Substitutions in a nanobody against a DUF3892 domain-containing protein

The surface covered here belongs to a DUF3892 domain-containing protein from Actinomycetes, and the binder is a nanobody, a single antibody domain of 122 residues. The structures described below, and every statement about better or worse binding, come from computation and not from experiment.

Target sequence: MAIEITHVRFGGTIKTEDEIVRYRWKNTGTGTTGESDKPTLVAWVESNPGAAVVGSGTNRVQVGVVDPVRGRKYLRTYADGKWTNNLVNLPTF

Starting nanobody sequence: QVQLVESGGGSVQAGGSLRLSCAASGSTFSEYLMGWYRQAPGKQRELVAAINSFGIPYYADFVKGRFTISRDNAKNTVYLQMNSLKPEDTAVYYCKASTDGPGGSLPQYTYWGQGTQVTVSS

Predicted starting complex, target first:
């Protein structure tokens, strides 16, 4: 099972990973789509490590949870042990 | 229902290697998120590695390249190759399968194996 995050919604005008407040996603096995707010999707990714991705084919990267020293947990992509910024480049909704 | 059976555990000296296997029953193995967890006495069960239906692996930080997760959908089996083993890797290792997406709109199914003991002596 994997979900692909396909769209993001920012809480304001700043377009960083920690400012995303809502996600649209697709279950890639069943084709089912859904939306989740940040706390719900963060908790789900923590309980299902490795299950969330961004992109398709060879450009597919996984999604992890950032637990910052200050602020609330948020989602960010990473590849090869490094955080990346693929979520903020997704279409908004 | 899914049944998970782990094998390949045992005793090994530090620096050694073991390969764990987890055989899954059921026709939808290719759809599962598969994972390996471990639990040492008196500690919480913790993630070791996971592999999604695209074959993309995820590793806990303590693995540091020593372990490799893989899956063989034709054999309904997930593997954990464990190299450079240390005494702190001593634990019962559990296989996990999960089937669901976020948002609570579908039931989340989580299945656990019975575990296989890994013991690493110094």
């Amino acid at each position: 099972m994997a979900i692909e995050i396909t769209h993001v919604r920012f809480g304001g005008t700043i377009k960083t990973e920690d400012e995303i407040v809502r996600y649209r996603w697709k279950n890639t096995g069943t084709g089912t789509t859904g939306e989740s707010d940040k706390p719900t999707l963060v908790a789900w990714v923590e309980s299902n490590p490795g299950a969330a991705v961004v992109g398709s084919g060879t450009n597919r990267v996984q999604v992890g949870v950032v637990d910052p020293v200050r602020g609330r947990k948020y989602l960010r992509t990473y590849a090869d042990g490094k955080w990346t910024n693929n979520l903020v480049n997704l279409p908004t909704f | 229902q899914v049944q998970l059976v782990e094998s390949g555990g045992g005793s090994v000296q530090a620096g050694g290697s073991l390969r764990l296997s987890c055989a899954a029953s059921g026709s939808t193995f290719s759809e599962y998120l598969m994972g390996w967890y471990r639990q040492a006495p008196g500690k919480q069960r913790e993630l070791v590695a996971a592999i999604n239906s695209f074959g993309i692996p995820y590793y806990a930080d303590f693995v540091k390249g020593r372990f490799t997760i893989s899956r063989d959908n034709a054999k309904n089996t997930v593997y954990l190759q464990m190299n450079s083993l240390k005494p702190e890797d001593t634990a019962v290792y559990y296989c996990k399968a999960s089937t669901d997406g976020p948002g609570g709109s579908l039931p989340q199914y989580t299945y656990w194996g019975q575990g296989t003991q890994v013991t690493v002596s110094s």

Binder residues are counted straight along the chain, not by an antibody numbering scheme. The nanobody sits on a mixed patch of the target. One part is the chain start, Met1 and Ala2, with strand residues Ile3, Trp25 and Asn27. Another is the helix residues Trp44 and Ser47 with the loop after them, Asn48 to Ala51. Arg60 and Gln62 add a more polar edge. The patch therefore offers greasy and aromatic side chains alongside many exposed backbone groups.

In the starting design, CDR1 places Leu33 against Asn48 and Ala51. In CDR2, the side chains of Asn52 and Ser53 hydrogen-bond to the backbone of target Gly50 and Met1, while Phe54, Ile56 and Tyr58 supply nonpolar contact. In CDR3, the Lys96 side chain bonds to the backbone of Ser47, and Pro102 rests among Ile3, Trp25, Leu41 and Trp44.

The first mutant carries N52S, in CDR2. The substitution is predicted to be strongly damaging, and the starting design remains the running best. Asn52 touches Ala2 and bonds through its side chain to the backbone of Gly50. With Ser52 the model no longer places the complex reliably, so no new contacts can be read. Serine is polar too, but shorter, and may not reach as asparagine does.

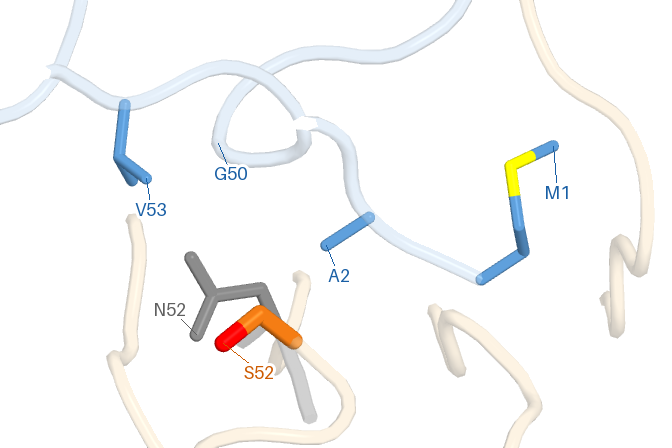
N52S in close-up, with the old side chain in gray, the new one in orange, and target residues Met1, Ala2, Gly50 and Val53 in blue. Only one of the repeated predictions is pictured each time, with dashes for its possible hydrogen bonds; some don't hold up in repeat predictions, and the text doesn't count them.

The next mutant carries D100F, in CDR3. Predicted binding is much stronger, and Phe100 joins the running best. Asp100 makes only marginal contact with Met1 and Trp44, whereas Phe100 lies against Met1, Ala2, Ile3 and Asn27. Nearby, Leu33 gains Met1 and Leu106 gains Trp25, while Pro102 gives up Ile3, Trp25 and Leu41. A plausible reason is that a large nonpolar ring suits this mostly nonpolar corner better than a charged carboxylate.

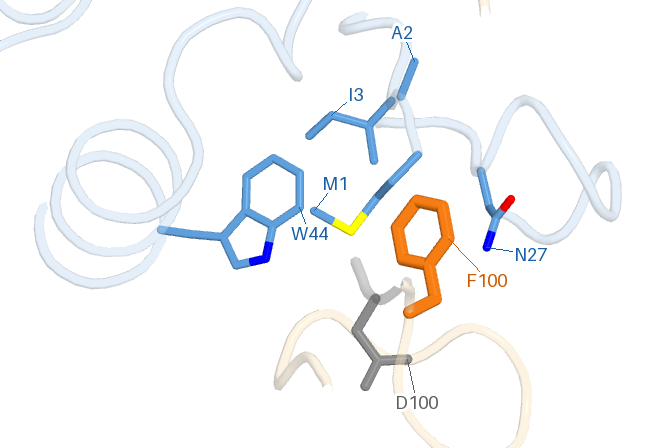
D100F in close-up, with target residues Met1, Ala2, Ile3, Asn27 and Trp44.

A triple mutant follows: N52T and S53Y in CDR2, K96I in CDR3. Together they are predicted to be strongly damaging, and none is kept. All three original side chains hydrogen-bond to target backbone, at Gly50, Met1 and Ser47 respectively. The model gives no trustworthy placement for the mutant, so the shares cannot be separated. Isoleucine has no polar group to replace the lysine's bond, which may contribute.

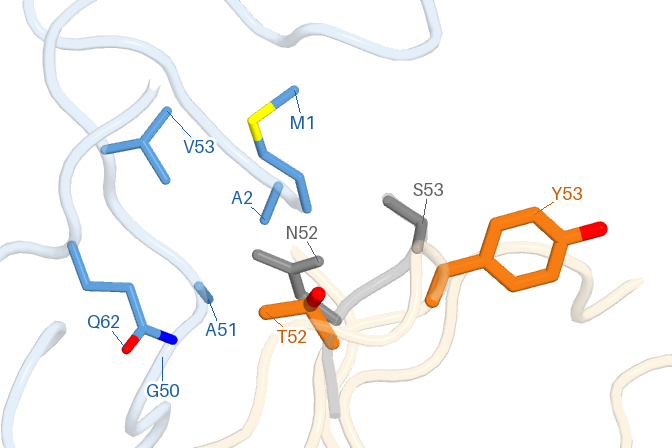
N52T and S53Y in close-up, with target residues Met1, Ala2, Gly50, Ala51, Val53 and Gln62.

Y58F, in CDR2, removes a single hydroxyl group. It is predicted to be tolerated, with binding about unchanged, and the running best keeps Tyr58. Both side chains lean on Pro49, Gly50 and Gln62. The aromatic ring probably does most of the work here, since losing the hydroxyl costs no listed contact.

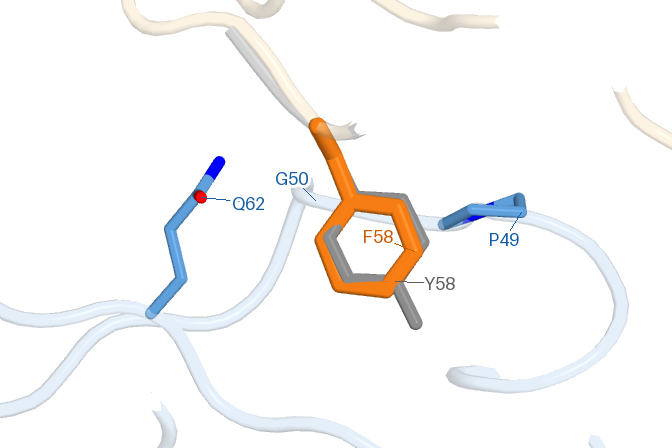
Y58F in close-up, with target residues Pro49, Gly50 and Gln62.

I56L, also in CDR2, exchanges one aliphatic side chain for another of the same size. It is predicted to be advantageous, by a clear margin, and Leu56 enters the running best. Contact with Arg60 and Gln62 is preserved, and the backbone of residue 56 now hydrogen-bonds to Gln62. That extra bond may explain the gain.

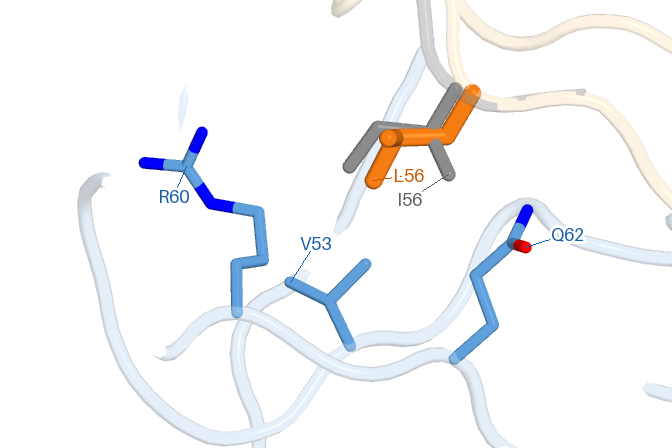
I56L in close-up, with target residues Val53, Arg60 and Gln62.

Another triple mutant combines L33I in CDR1, F54I in CDR2 and Q108A in CDR3. Predicted binding is far weaker, and the running best stands. Ile33 keeps the contacts of Leu33 and adds Trp44. Ile54 keeps Ala2 and Arg60 but loses Thr28, and Ala108 loses Asn48. Elsewhere Phe100 loses Ala2 and Ile3, and the backbone bond from Gly104 to Asn27 disappears. Two of the new side chains are smaller, so lost contact area may matter, but no single substitution can be blamed.

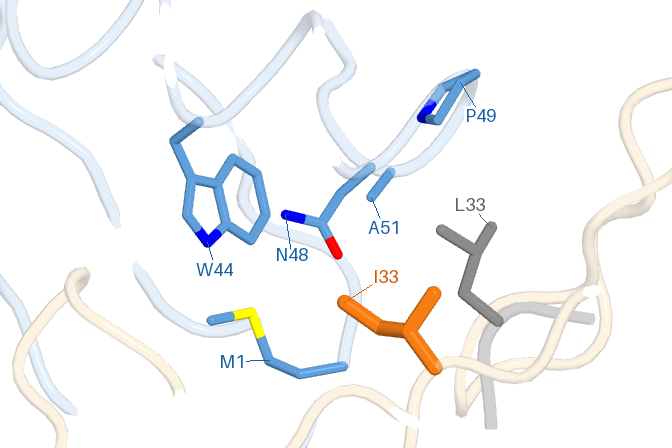
L33I in close-up, with target residues Met1, Trp44, Asn48, Pro49 and Ala51.

S98F places a large ring in CDR3. It is predicted to be strongly damaging and is not carried forward. Ser98 only grazes Met1 and Asn48, while Phe98 presses on Met1, Trp44 and Asn48. More contact at the site does not help: Leu33 loses Met1, Ala50 loses Pro49 and Tyr58 loses Gly50. The bulky ring may be pushing its neighbors out of place.

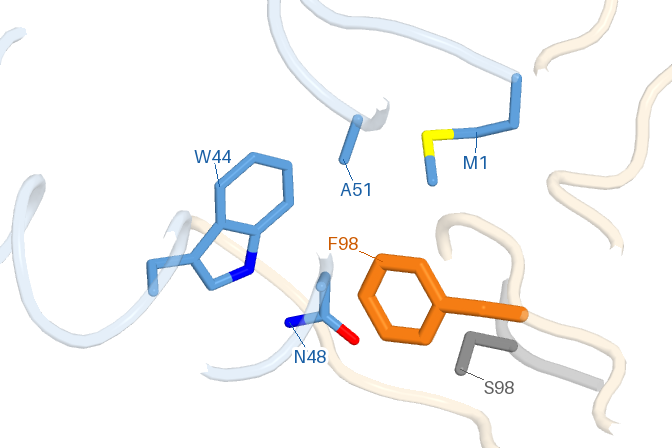
S98F in close-up, with target residues Met1, Trp44, Asn48 and Ala51.

L33P tests CDR1 by itself. Predicted binding is far weaker, and Leu33 stays. Leucine touches Met1, Asn48 and Ala51, but proline keeps only Ala51. Losses spread into CDR3, where Phe100 leaves Ala2 and the backbone bonds of Gly104 to Asn27 and Leu106 to Trp44 vanish. Proline is both smaller than leucine and more rigid, which may account for the result.

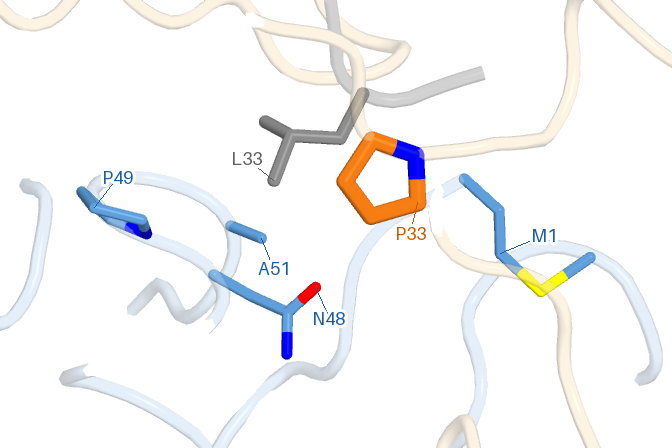
L33P in close-up, with target residues Met1, Asn48, Pro49 and Ala51.

The next mutant joins A50S in CDR2 with T99I and S105G in CDR3. The set is predicted to be advantageous, again by a clear margin, and all three substitutions enter the running best. The Ser50 side chain hydrogen-bonds to the backbone of Pro49, where alanine could only make nonpolar contact. Ile99, like Thr99, just brushes Met1. Gly105 gains a backbone bond to Asn27, and the unchanged Gln108 gains Met1 and hydrogen bonds to Trp44 and Asn48. The added polar bonds may help, but the credit belongs to the set.

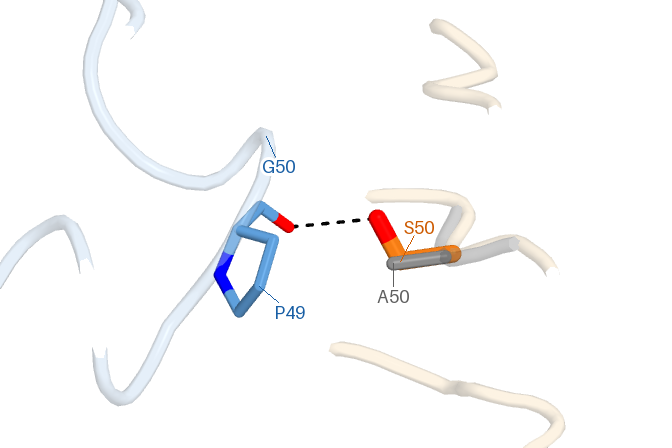
A50S in close-up, with target residues Pro49 and Gly50.

Y32G in CDR1, P57K in CDR2 and G105P in CDR3 come together in the following mutant. Predicted binding is weaker, plainly though not drastically, and the running best is unchanged. Residues 32 and 57 make only slight contact with Met1 and Gln62 before and after. Pro105 gains Trp25, but the backbone bonds of residues 104 and 105 to Asn27 are lost, as is the contact between Phe100 and Trp44. Proline's restricted backbone may be involved, although the three effects are not separated.

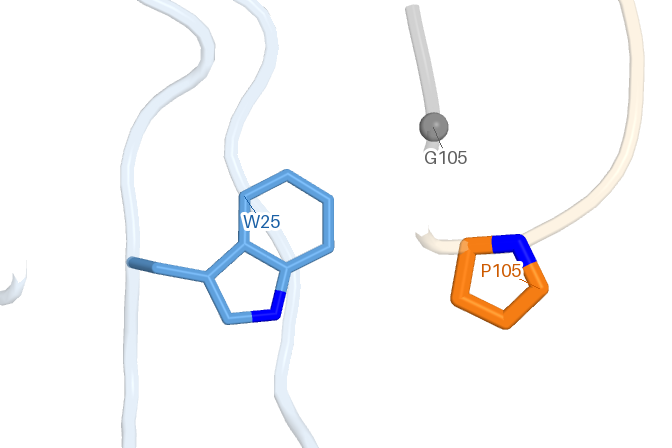
G105P in close-up, with target residue Trp25.

L106I, in CDR3, moves a methyl branch without changing the size of the side chain. It is predicted to be strongly damaging, and Leu106 remains. Isoleucine keeps Trp25, Trp44 and the backbone bond to Trp44, but loses Ile3, and Gly104 loses its backbone bond to Asn27. Shape, rather than greasiness, seems to be the issue.

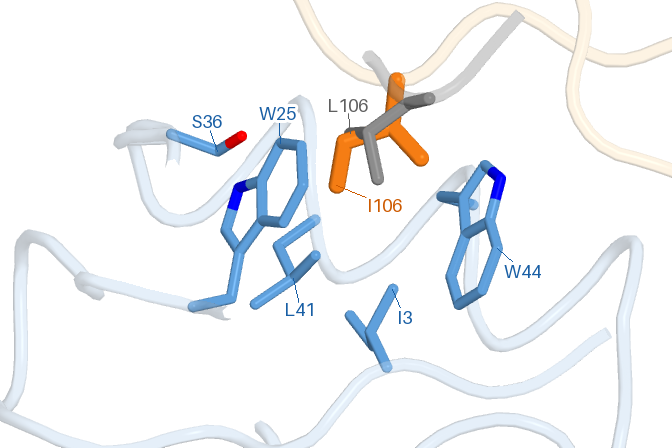
L106I in close-up, with target residues Ile3, Trp25, Ser36, Leu41 and Trp44.

The next mutant carries S53K in CDR2 with S98I and G105I in CDR3. Predicted binding is far weaker, and none is adopted. Ser53 bonds through its side chain to the backbone of Met1, Ser98 touches Met1, and Gly105 makes a backbone bond to Asn27. The mutant's placement is too uncertain to show what replaces them. Every new side chain is larger than the old one, so crowding is a reasonable suspicion.

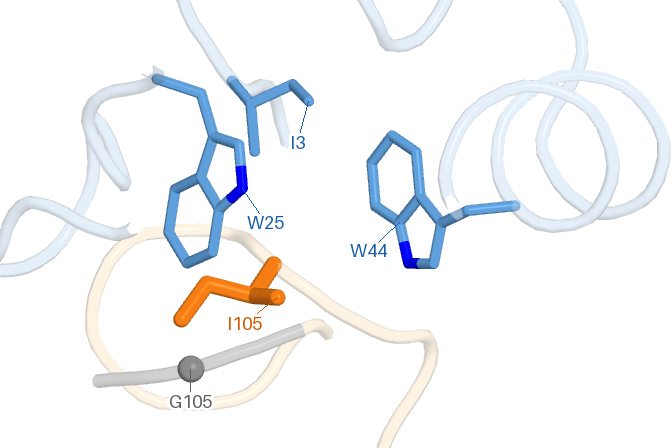
G105I in close-up, with the variant laid onto the earlier design's pose and target residues Ile3, Trp25 and Trp44.

S50L and L56S in CDR2 are combined with G105L in CDR3. The trio is predicted to be strongly damaging, and the running best holds. Ser50 bonds to the backbone of Pro49, Leu56 covers Arg60 and Gln62, and Gly105 bonds to Asn27. Again no dependable complex is modelled. Leucine cannot make the side-chain hydrogen bond of Ser50, a likely but unisolated cost.

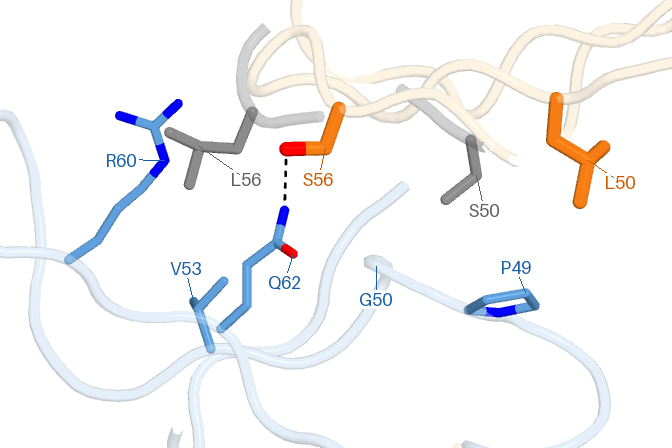
L56S and S50L in close-up, with target residues Pro49, Gly50, Val53, Arg60 and Gln62.

S53R in CDR2 appears with K96G and L106Q in CDR3. Predicted binding is far weaker, and the original residues stay. The substitutions replace the Ser53 side chain that bonds to Met1, the Lys96 side chain that bonds to Ser47, and the Leu106 side chain set among Ile3, Trp25 and Trp44. The complex cannot be placed with confidence. Glutamine's polar end probably suits that nonpolar setting poorly, but the joint result does not prove it.

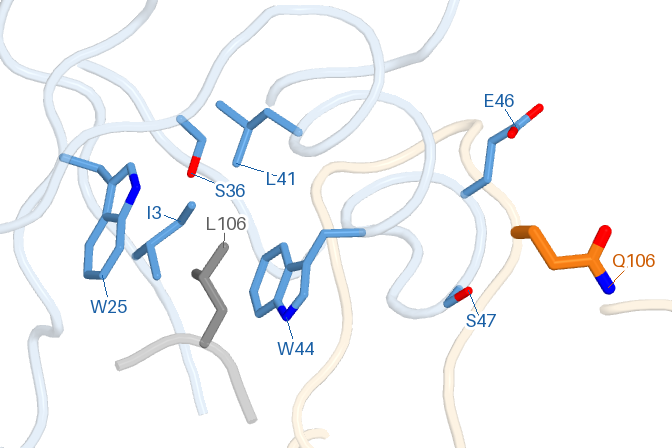
L106Q in close-up, with the variant laid onto the earlier design's pose and target residues Ile3, Trp25, Ser36, Leu41, Trp44, Glu46 and Ser47.

L56H in CDR2 is now paired with L106I and Q108L in CDR3. The combination is predicted to be strongly damaging and is set aside. At stake are Leu56's contacts with Arg60 and Gln62, Leu106's nonpolar contacts, and Gln108's bonds to Trp44 and Asn48. The model offers no reliable arrangement afterwards. Since L106I alone is strongly damaging against this same running best, it may account for much of the loss, leaving the other two unresolved.

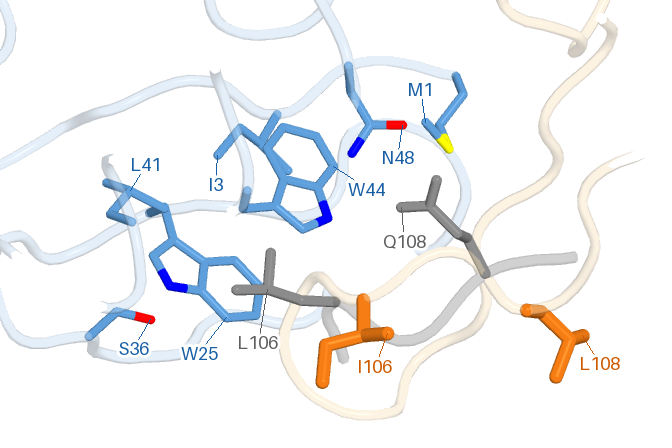
L106I and Q108L in close-up, with the variant laid onto the earlier design's pose and target residues Met1, Ile3, Trp25, Ser36, Leu41, Trp44 and Asn48.

F54W in CDR2 is joined by I99A and L106Y in CDR3. Predicted binding is far weaker, and the running best is retained. Trp54 keeps Ala2, Thr28 and Arg60, and residue 99 still only skims Met1. Tyr106 keeps Trp25 and Trp44 but loses Ile3 and the backbone bond to Trp44, and Gly105 loses its bond to Asn27. The visible losses cluster around position 106, where a larger, more polar side chain may fit badly, though the substitutions are not tested apart.

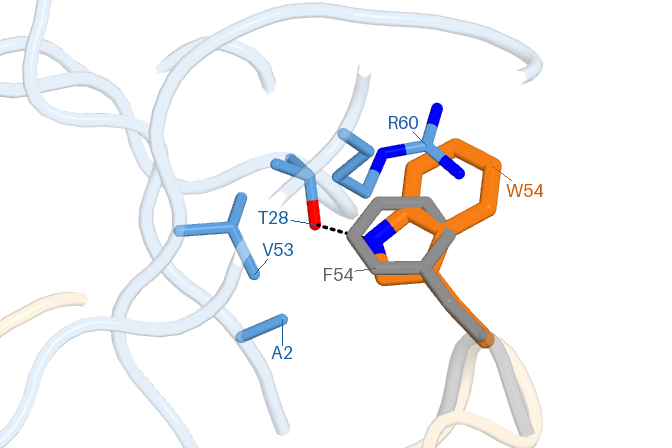
F54W in close-up, with target residues Ala2, Thr28, Val53 and Arg60.

F100I returns to a position already changed in the running best. Predicted binding is weaker, by a clear but not extreme margin, and Phe100 stays. Phenylalanine covers Met1, Ala2, Ile3, Asn27 and Trp44, while isoleucine has only faint contact with Met1, Asn27, Trp44 and Asn48. The whole pose shifts, and Lys96 loses its bond to Ser47. The smaller side chain probably cannot fill the space the ring occupies.

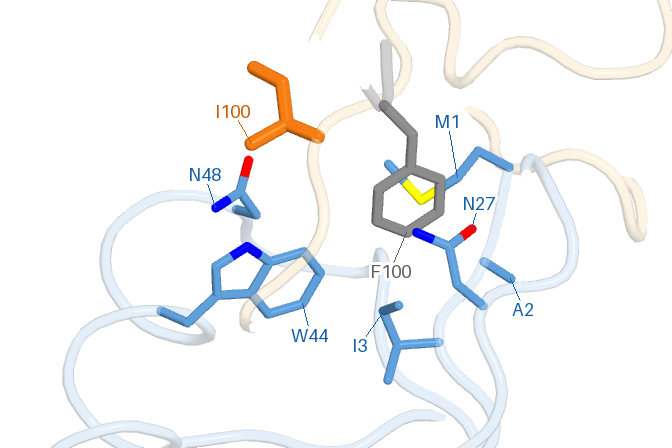
F100I in close-up, with target residues Met1, Ala2, Ile3, Asn27, Trp44 and Asn48.

The overall best design is therefore the running best with A50S, I56L, T99I, D100F and S105G, and its predicted binding is much stronger than the starting design's.

Final nanobody sequence: QVQLVESGGGSVQAGGSLRLSCAASGSTFSEYLMGWYRQAPGKQRELVASINSFGLPYYADFVKGRFTISRDNAKNTVYLQMNSLKPEDTAVYYCKASIFGPGGGLPQYTYWGQGTQVTVSS

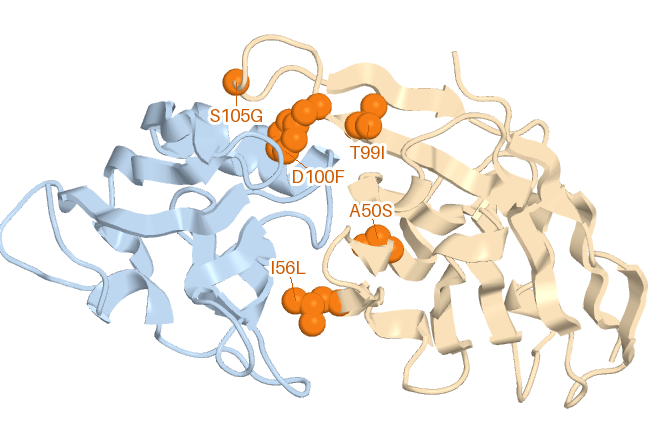
The whole final complex, with the target in pale blue, the binder in pale orange, and the side chains that differ from the start as orange spheres.

What does this target want from a binder? The predictions favor a large aromatic side chain at position 100, against Met1, Ala2, Ile3, Asn27 and Trp44: phenylalanine beats both aspartate and isoleucine. They favor leucine at 106, beside Ile3, Trp25 and Trp44, where even isoleucine is costly. Leucine also suits position 33, near Met1, Asn48 and Ala51; proline fails there alone, and isoleucine has failed only in company. At 56, leucine is preferred to isoleucine over Arg60 and Gln62. At 58, an aromatic ring matters more than its hydroxyl.

The target's exposed backbone calls for well-sized polar side chains. Asn52, facing Gly50, is the best supported, since serine alone is strongly damaging. Ser53 facing Met1, Lys96 facing Ser47 and Ser50 facing Pro49 look worth keeping, as does Gln108 near Trp44 and Asn48, but their replacements were tried only in combinations. The same doubt covers glycine at 105, where proline, isoleucine and leucine all appeared in weaker sets.

The predictions advise against a bulky ring at 98, even though it gains local contact, and against proline at 33. The broader lesson is to judge a substitution by what the whole interface keeps, not only by what the new side chain touches.